# Point mutations in a nanobody against a MobA/MobL protein

The target is a MobA/MobL protein from Alphaproteobacteria, and the sequence used here may represent a single domain. The site combines helical surfaces, exposed strand residues and neighbouring loops.

Target sequence: MAQYRFSAQVISRRDGRSAVAAAAYRAGERLHDERLDMPFDYARRDGVEHSEILLPEGAPARFADRHIVWNAVEAVERRSDAQVAREVQLSLPHELTFEQRLELVRDFARTAFTDRGMIADIALHRPDRHGDERNFHAHILLTTRAIAGESFG

Starting nanobody (VHH): QLQLVESGGGLVQPGGSLRLSCAASGFTFRILVMAWVRQPHGKGLEYIATILTIGSSTWYSDSVKGRFTISRDNAKNTLYLQMNSLKPEDTAMYYCAKTIQFLNGDFLILYKGQGTQVTVSS

Modelled complex:
Amino acid sequence: MAQYRFSAQVISRRDGRSAVAAAAYRAGERLHDERLDMPFDYARRDGVEHSEILLPEGAPARFADRHIVWNAVEAVERRSDAQVAREVQLSLPHELTFEQRLELVRDFARTAFTDRGMIADIALHRPDRHGDERNFHAHILLTTRAIAGESFG
Amino acid sequence: QLQLVESGGGLVQPGGSLRLSCAASGFTFRILVMAWVRQPHGKGLEYIATILTIGSSTWYSDSVKGRFTISRDNAKNTLYLQMNSLKPEDTAMYYCAKTIQFLNGDFLILYKGQGTQVTVSS
Repeated sequence: MAQYRFSAQVISRRDGRSAVAAAAYRAGERLHDERLDMPFDYARRDGVEHSEILLPEGAPARFADRHIVWNAVEAVERRSDAQVAREVQLSLPHELTFEQRLELVRDFARTAFTDRGMIADIALHRPDRHGDERNFHAHILLTTRAIAGESFG
Repeated sequence: QLQLVESGGGLVQPGGSLRLSCAASGFTFRILVMAWVRQPHGKGLEYIATILTIGSSTWYSDSVKGRFTISRDNAKNTLYLQMNSLKPEDTAMYYCAKTIQFLNGDFLILYKGQGTQVTVSS
């Protein structure tokens, strides 16, 4: 049973979405989408406190690179309506320090996802300037295919 | 190994008090949102109280607000529930839970213990 699916949103090509674009936006980075041959540049995005890739045991170390892993995910999908990633969004207690919020997200992502063989791309955000000043949150972008050796199955 | 062990339940008369304890081990207790949830016989789980690790940020369901107090001792990795003015409808199995909150406001129980029975009866 996928016990966390009820809160996970799907990133799908059917909706015009790209896993590379989704990752670039959440991490506040510029990434080149090799399939679409175009950049997604969110490096000027405000409010991203931290981003990192969490790998399950046995995963190729190169998948810790955001450009590499999400382009690899996109490369194995052949359908124009492919579901290329899933996302979980957490509300984080504003009373915690940054380091405590990071520990909370890492522990959850590890036990819920990477221990089960998924790659998790986490991004911690400060509250938006025009929203609730206490709304610290995290995005966890997840692979959908199992890792098979040096690629996805 | 992760464990949550509840204790302090028992039989009590209406209007009485009980103090529940939950001993936690195998995870970083001080950074998690902890909760007490209860399950009356034959019914679903009900969240009754939550507490953040820092400050006094707490939440109580309307059914227990004003009568129950959640607290924690991070040095002892222990969660508490002080239950006062107990009513027959408080009869349930009480569970300690580590939780996480989704952005939409829903809580997810990551782990709960085996529970401790509270029975309020004359």

All structures and binding outcomes described here are computed predictions, and none is a measurement. Residues are numbered sequentially along each chain, without an antibody numbering scheme.

In the starting model, the nanobody's first binding loop (CDR1) faces the target helix bearing Glu103, Leu104 and Asp107. CDR2 lies beside target Glu95 and Leu96, while CDR3 runs along the target strand from Val88 to Ser91. Each variant is made from, and compared with, the best design so far, called the reference.

## F102G

Replacing Phe102 in CDR3 with glycine has a strongly negative predicted effect. The phenyl ring rests against target Phe6, Val88 and Leu90, whereas the variant cannot be placed reliably on the target. Glycine probably leaves this hydrophobic patch uncovered and makes the loop more flexible. The starting design remains the reference.

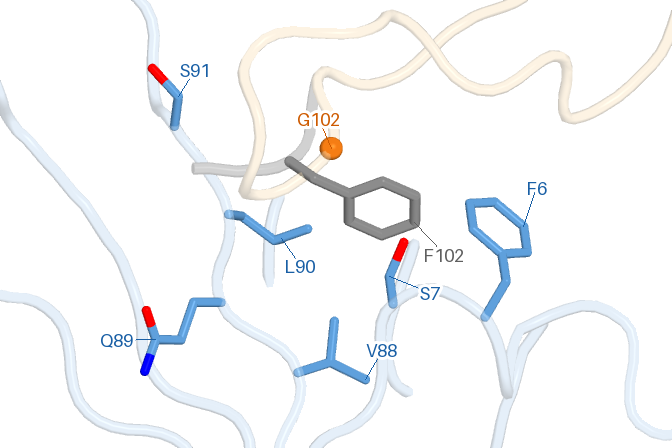
F102G laid onto the reference pose, with the old side chain in gray, the new residue in orange and target residues, including Phe6, Val88 and Leu90, in blue. Here and below, any dashes link polar atoms that lie close in one sampled model; a bond that most other predictions lack is treated as absent in the text.

## L103P

The CDR3 variant L103P is expected to be a much weaker binder and is not kept. Binder Leu103 forms a main-chain hydrogen bond with target Gln89 and lies against that residue, Ser91 and His137. The variant has no dependable bound structure. Proline lacks an amide hydrogen and restricts the backbone, so it plausibly disrupts pairing with the target strand.

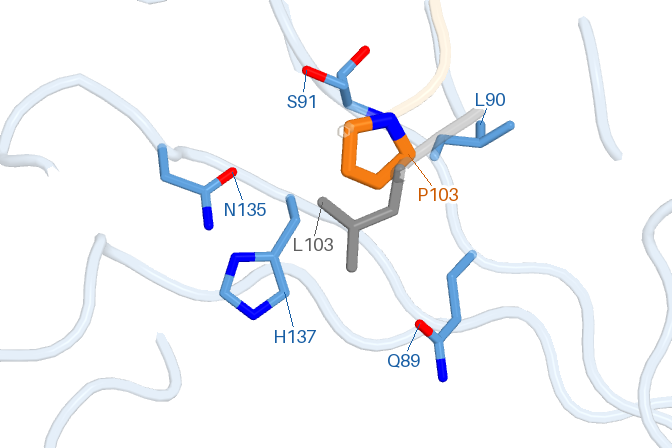
L103P superimposed on the reference pose, beside target Gln89, Ser91 and His137.

## T28A

For T28A, in CDR1, the predicted effect is neutral. Threonine contacts and hydrogen-bonds to target Glu103, which alanine only grazes. The bond appears dispensable, perhaps because water can satisfy the carboxylate equally well. The reference keeps Thr28.

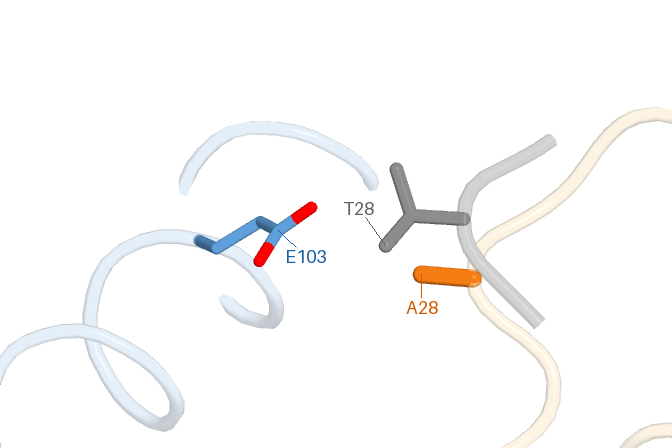
T28A next to target Glu103.

## L32Y

Tyrosine in place of CDR1 Leu32 has a large positive predicted effect. Leucine scarcely reaches target Leu104, whereas tyrosine lies against it and hydrogen-bonds to target Asp107. Elsewhere, binder Thr53 gains contact with target Glu95 and the backbone of binder Ile54 bonds to the same glutamate, while binder Leu108 loses contact with target Tyr4. A polar group may suit the neighbourhood of the aspartate better than a purely aliphatic side chain. This variant becomes the reference.

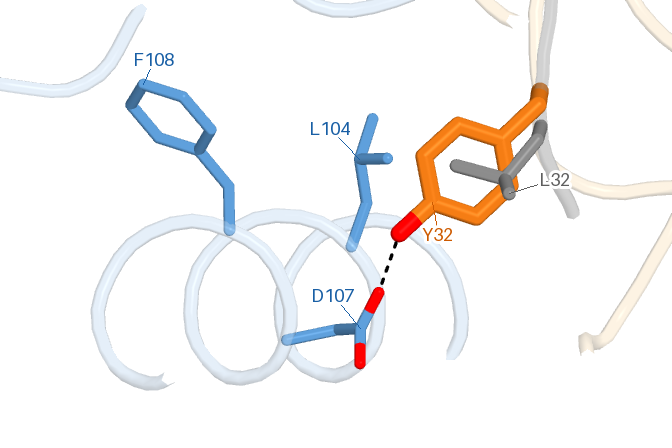
L32Y with target Leu104, Asp107 and Phe108.

## Y32N

Predicted binding is essentially unchanged by Y32N, so Tyr32 stays. Asparagine makes only marginal contact with target Leu104 and lacks the bond to target Asp107. Neither the ring nor that bond therefore seems essential, and the advantage over leucine may lie in the uncharged, polar character that asparagine and tyrosine share.

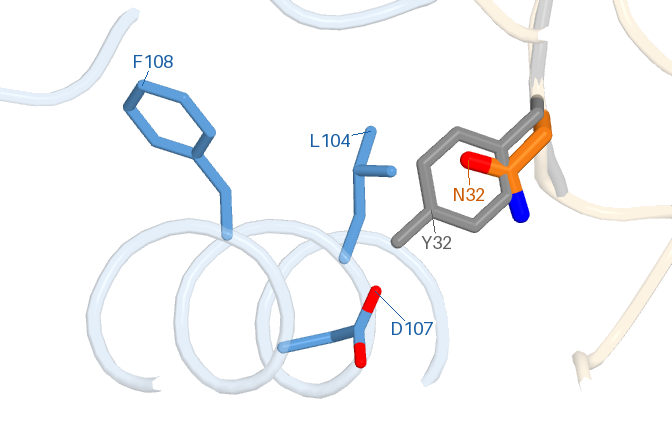
Y32N facing target Leu104, Asp107 and Phe108.

## I100W

With I100W in CDR3, the nanobody is expected to be a far weaker binder. Binder Ile100 sits among target Leu90, Leu104 and Phe108, where strand and helix meet. No reliable pose emerges for the variant, and the indole is probably too large for this hydrophobic space. Isoleucine is retained.

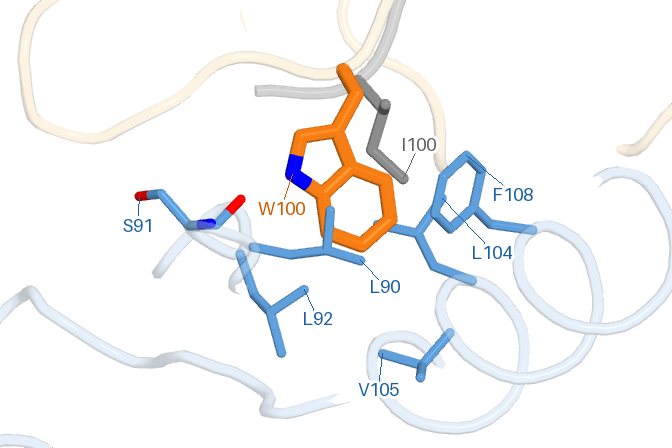
I100W laid onto the reference pose, among target Leu90, Leu104 and Phe108.

## Y32E

The predicted effect of Y32E is strongly negative. Tyrosine's packing against target Leu104 and its bond to target Asp107 give way to a carboxylate close to that aspartate. Binder Thr53 also loses its packing against target Glu95. Since asparagine is tolerated without tyrosine's contacts, charge repulsion is the likelier cause. The reference is unchanged.

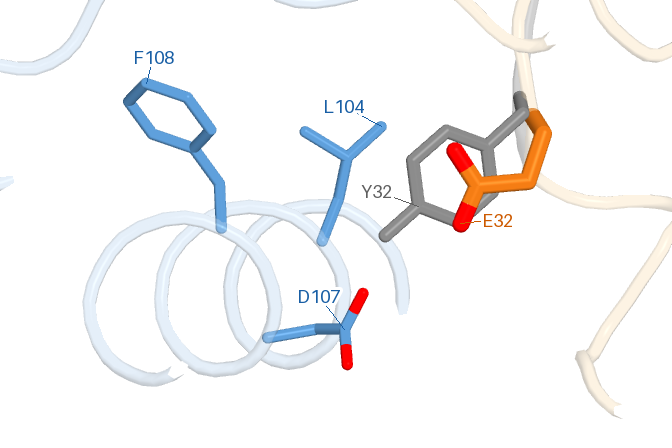
Y32E near target Leu104, Asp107 and Phe108.

## F102L

F102L is expected to give a stronger binder and is carried forward. In the reference, phenylalanine lies against target Phe6, Ser7, Val88 and Leu90, while leucine only brushes Phe6 and the strand from Val88 to Ser91. Binder Leu108 gains contacts with target Tyr4 and Phe108, although binder Ser56 loses a hydrogen bond to target Glu95. The lighter contacts at the mutated position do not explain the gain, but a smaller hydrophobic residue may let the rest of CDR3 settle more closely.

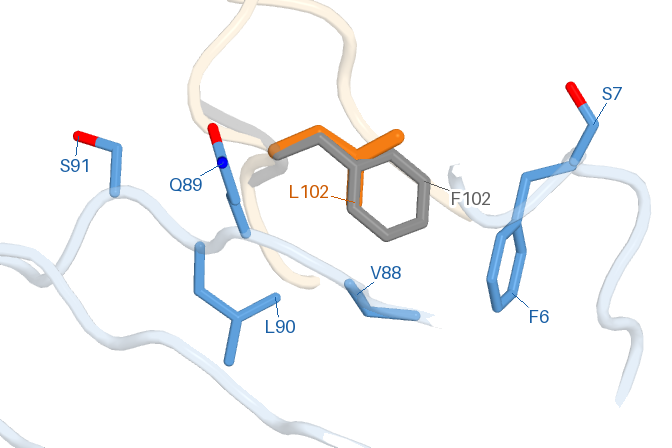
F102L with target Phe6, Ser7 and the strand from Val88 to Ser91.

## L102I

Exchanging the new Leu102 for isoleucine has a negative predicted effect. Light contacts with target Gln89, Leu90 and Ser91 persist, but those with Phe6 and Val88 disappear, and binder Leu108 no longer rests on target Phe108. The two side chains are isomers, which points to shape: branching next to the backbone may fit this loop less well. Leucine stays.

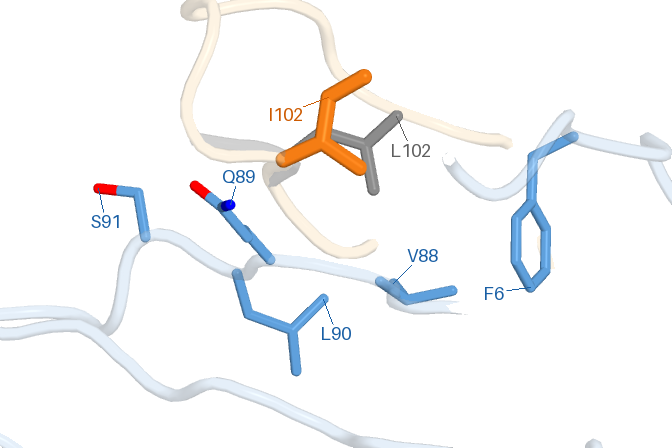
L102I beside target Phe6 and the strand from Val88 to Ser91.

## L52I

In CDR2, L52I makes no appreciable predicted difference and is not adopted. Leucine's glancing contact with target Glu95 is replaced by packing against target Pro93. Binder Ser57 gains a hydrogen bond to Glu95, while binder Thr53 loses its bonds to that residue and its contact with Pro93. These gains and losses may roughly cancel.

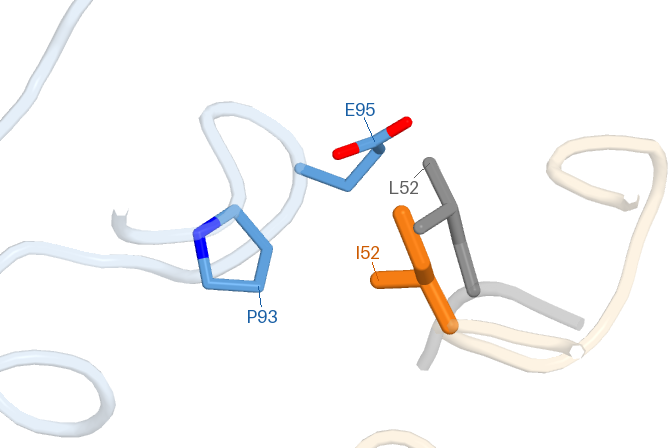
L52I alongside target Pro93 and Glu95.

## I31F

A much weaker binder is expected from the CDR1 mutation I31F. Isoleucine spans target Leu96, Gln100, Glu103 and Leu104, but phenylalanine keeps only the glutamine and glutamate. Hydrogen bonds from binder Thr28 to target Glu103 and from the binder Ile54 backbone to target Glu95 are also lost. The rigid ring apparently cannot fit against the leucines and may displace its neighbours. The reference retains Ile31.

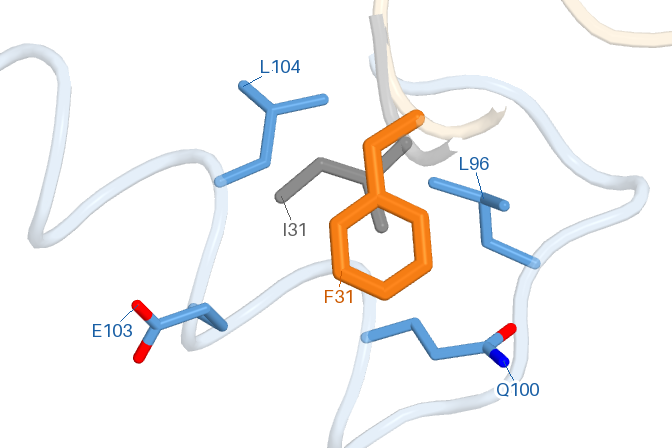
I31F with target Leu96, Gln100, Glu103 and Leu104.

## L52D

The predicted effect of L52D is positive, and this variant becomes the reference. Where leucine only skims target Glu95, aspartate puts a like charge nearby, and the backbone bond from binder Ile54 to that glutamate is lost. These contacts do not account for the improvement. One possibility is that a small polar residue suits the conformation or solvent exposure of CDR2.

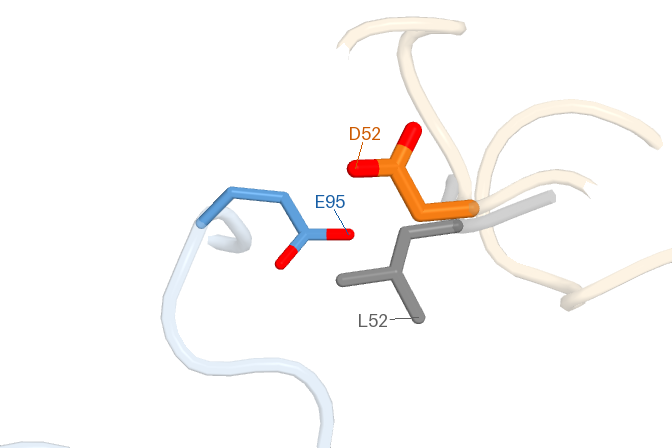
L52D next to target Glu95.

## Y32H

Histidine at binder position 32 is predicted to bind about as well as tyrosine, which is kept. Its ring still rests on target Leu104 but makes no hydrogen bond to target Asp107. Together with Y32N, this suggests that several uncharged polar side chains can serve here.

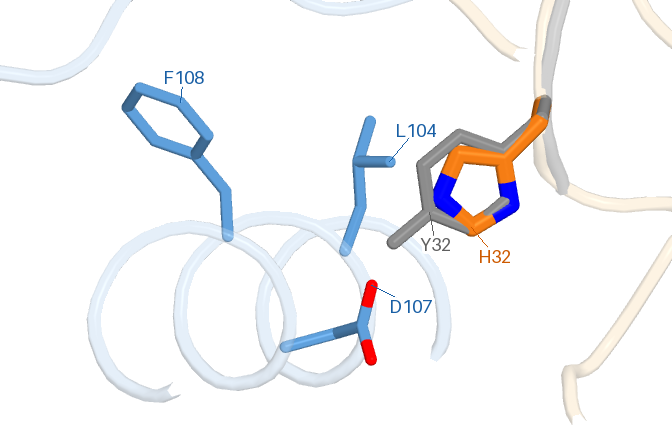
Y32H beside target Leu104, Asp107 and Phe108.

## Q101L

Q101L, in CDR3, has a neutral predicted effect. Both residues lie against target Ser91 and pair with it through a main-chain hydrogen bond, although in the variant binder Leu103 loses contact with target His137. An interaction made through the backbone plausibly depends little on the choice between these side chains. The reference keeps Gln101.

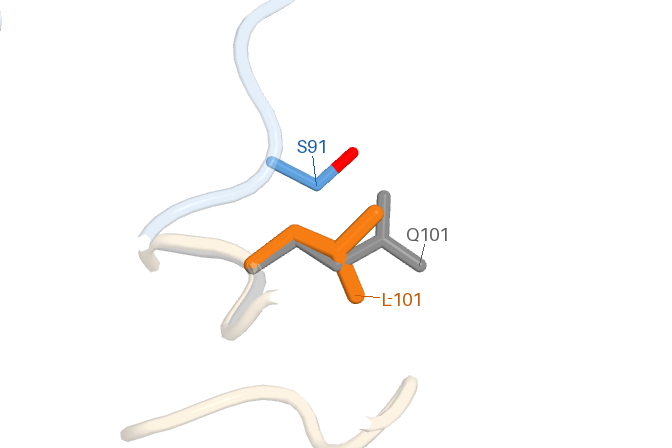
Q101L with target Ser91.

## I100T

For I100T, the predicted effect is large and negative, and the mutation is dropped. Threonine keeps isoleucine's contact with target Phe108 but loses those with target Leu90 and Leu104. It is also branched, but it is smaller and brings a hydroxyl into nonpolar surroundings. Taken with I100W, the result suggests that both size and hydrophobicity matter here.

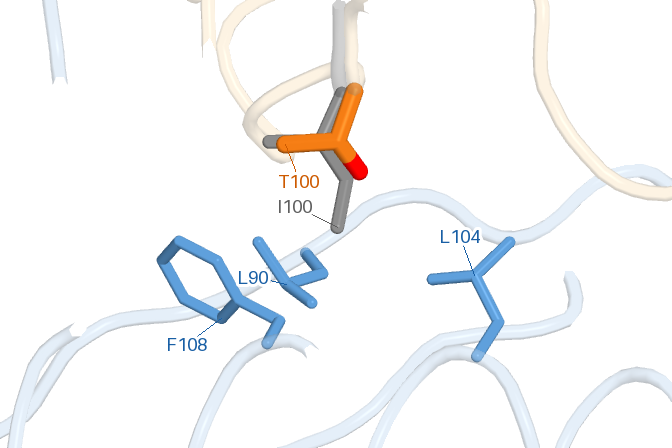
I100T among target Leu90, Leu104 and Phe108.

## T53Y

The CDR2 variant T53Y is expected to be a far weaker binder. Threonine lies against target Pro93, Glu95 and Leu96 and hydrogen-bonds to Glu95 through both its backbone and its side chain. Tyrosine preserves the packing and a bond to Glu95, loses the bond from its own backbone, and adds bonds to the target backbone at Glu95 and Leu96. The contacts alone do not explain so large a decline, though accommodating the ring may strain the loop. Threonine stays.

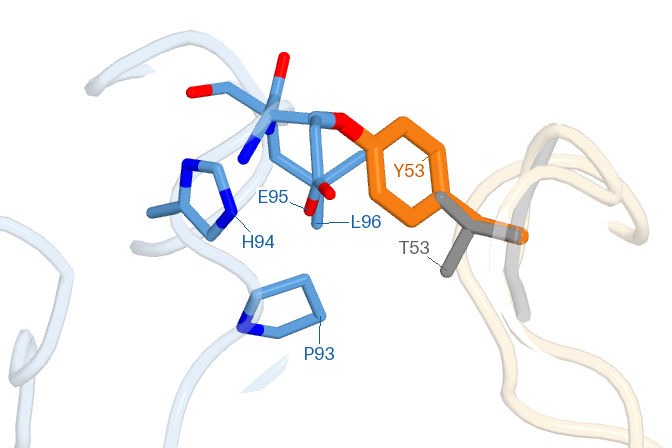
T53Y against the target loop from Pro93 to Leu96.

## D52S

Little changes in predicted binding with D52S, and the reference keeps Asp52. Serine removes the like charge near target Glu95 and touches it only lightly, but binder Thr53 loses its packing and hydrogen bonds with that glutamate. Relief of repulsion may offset these losses. The result also fits a preference for a small polar residue, with no need for a negative charge.

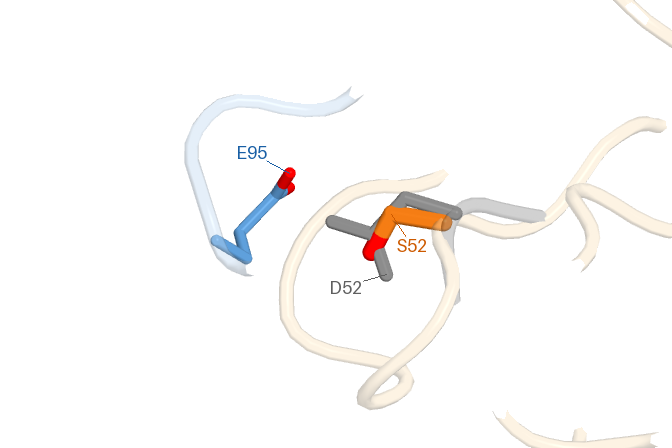
D52S beside target Glu95.

## L32Y, L52D and F102L combined

The best design in the series carries L32Y, L52D and F102L. It is expected to be a much stronger binder than the starting nanobody, and its interface is modelled with confidence.

Final nanobody: QLQLVESGGGLVQPGGSLRLSCAASGFTFRIYVMAWVRQPHGKGLEYIATIDTIGSSTWYSDSVKGRFTISRDNAKNTLYLQMNSLKPEDTAMYYCAKTIQLLNGDFLILYKGQGTQVTVSS

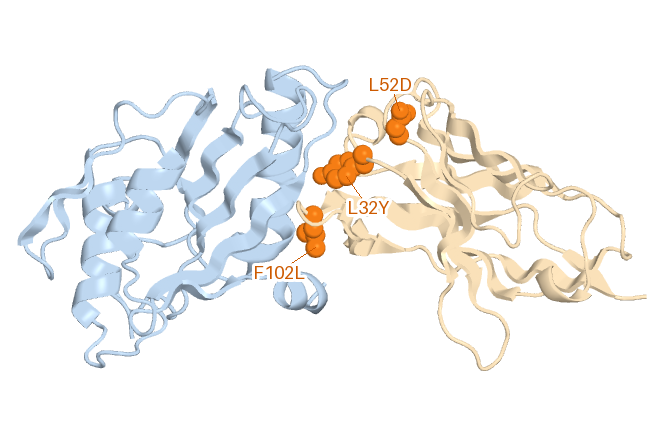
The final complex, with the target in pale blue, the binder in pale orange and the side chains changed by L32Y, L52D and F102L as orange spheres.

The predictions favor an interface built on medium-sized aliphatic side chains. Binder Ile100 fits among target Leu90, Leu104 and Phe108, and binder Ile31 reaches target Leu96 and Leu104. At binder position 102, leucine is preferred to phenylalanine or isoleucine despite its light contacts. On either side of it, binder Gln101 and Leu103 pair through the backbone with target Ser91 and Gln89. Binder Leu108 and Leu110 cover target aromatic residues, and binder Lys98 forms a salt bridge with target Asp107, although no variant tests these positions.

Around this hydrophobic centre, the predictions favor an uncharged polar residue at binder position 32 (tyrosine, asparagine or histidine), a small polar one at 52 (aspartate or serine) and the compact threonine at 53. Individual side-chain hydrogen bonds from binder positions 28 and 32 appear expendable. The changes to avoid in the binder are bulky aromatics at 31, 53 and 100, a small polar residue at 100, glycine at 102, proline at 103, and a negative charge at 32 beside target Asp107.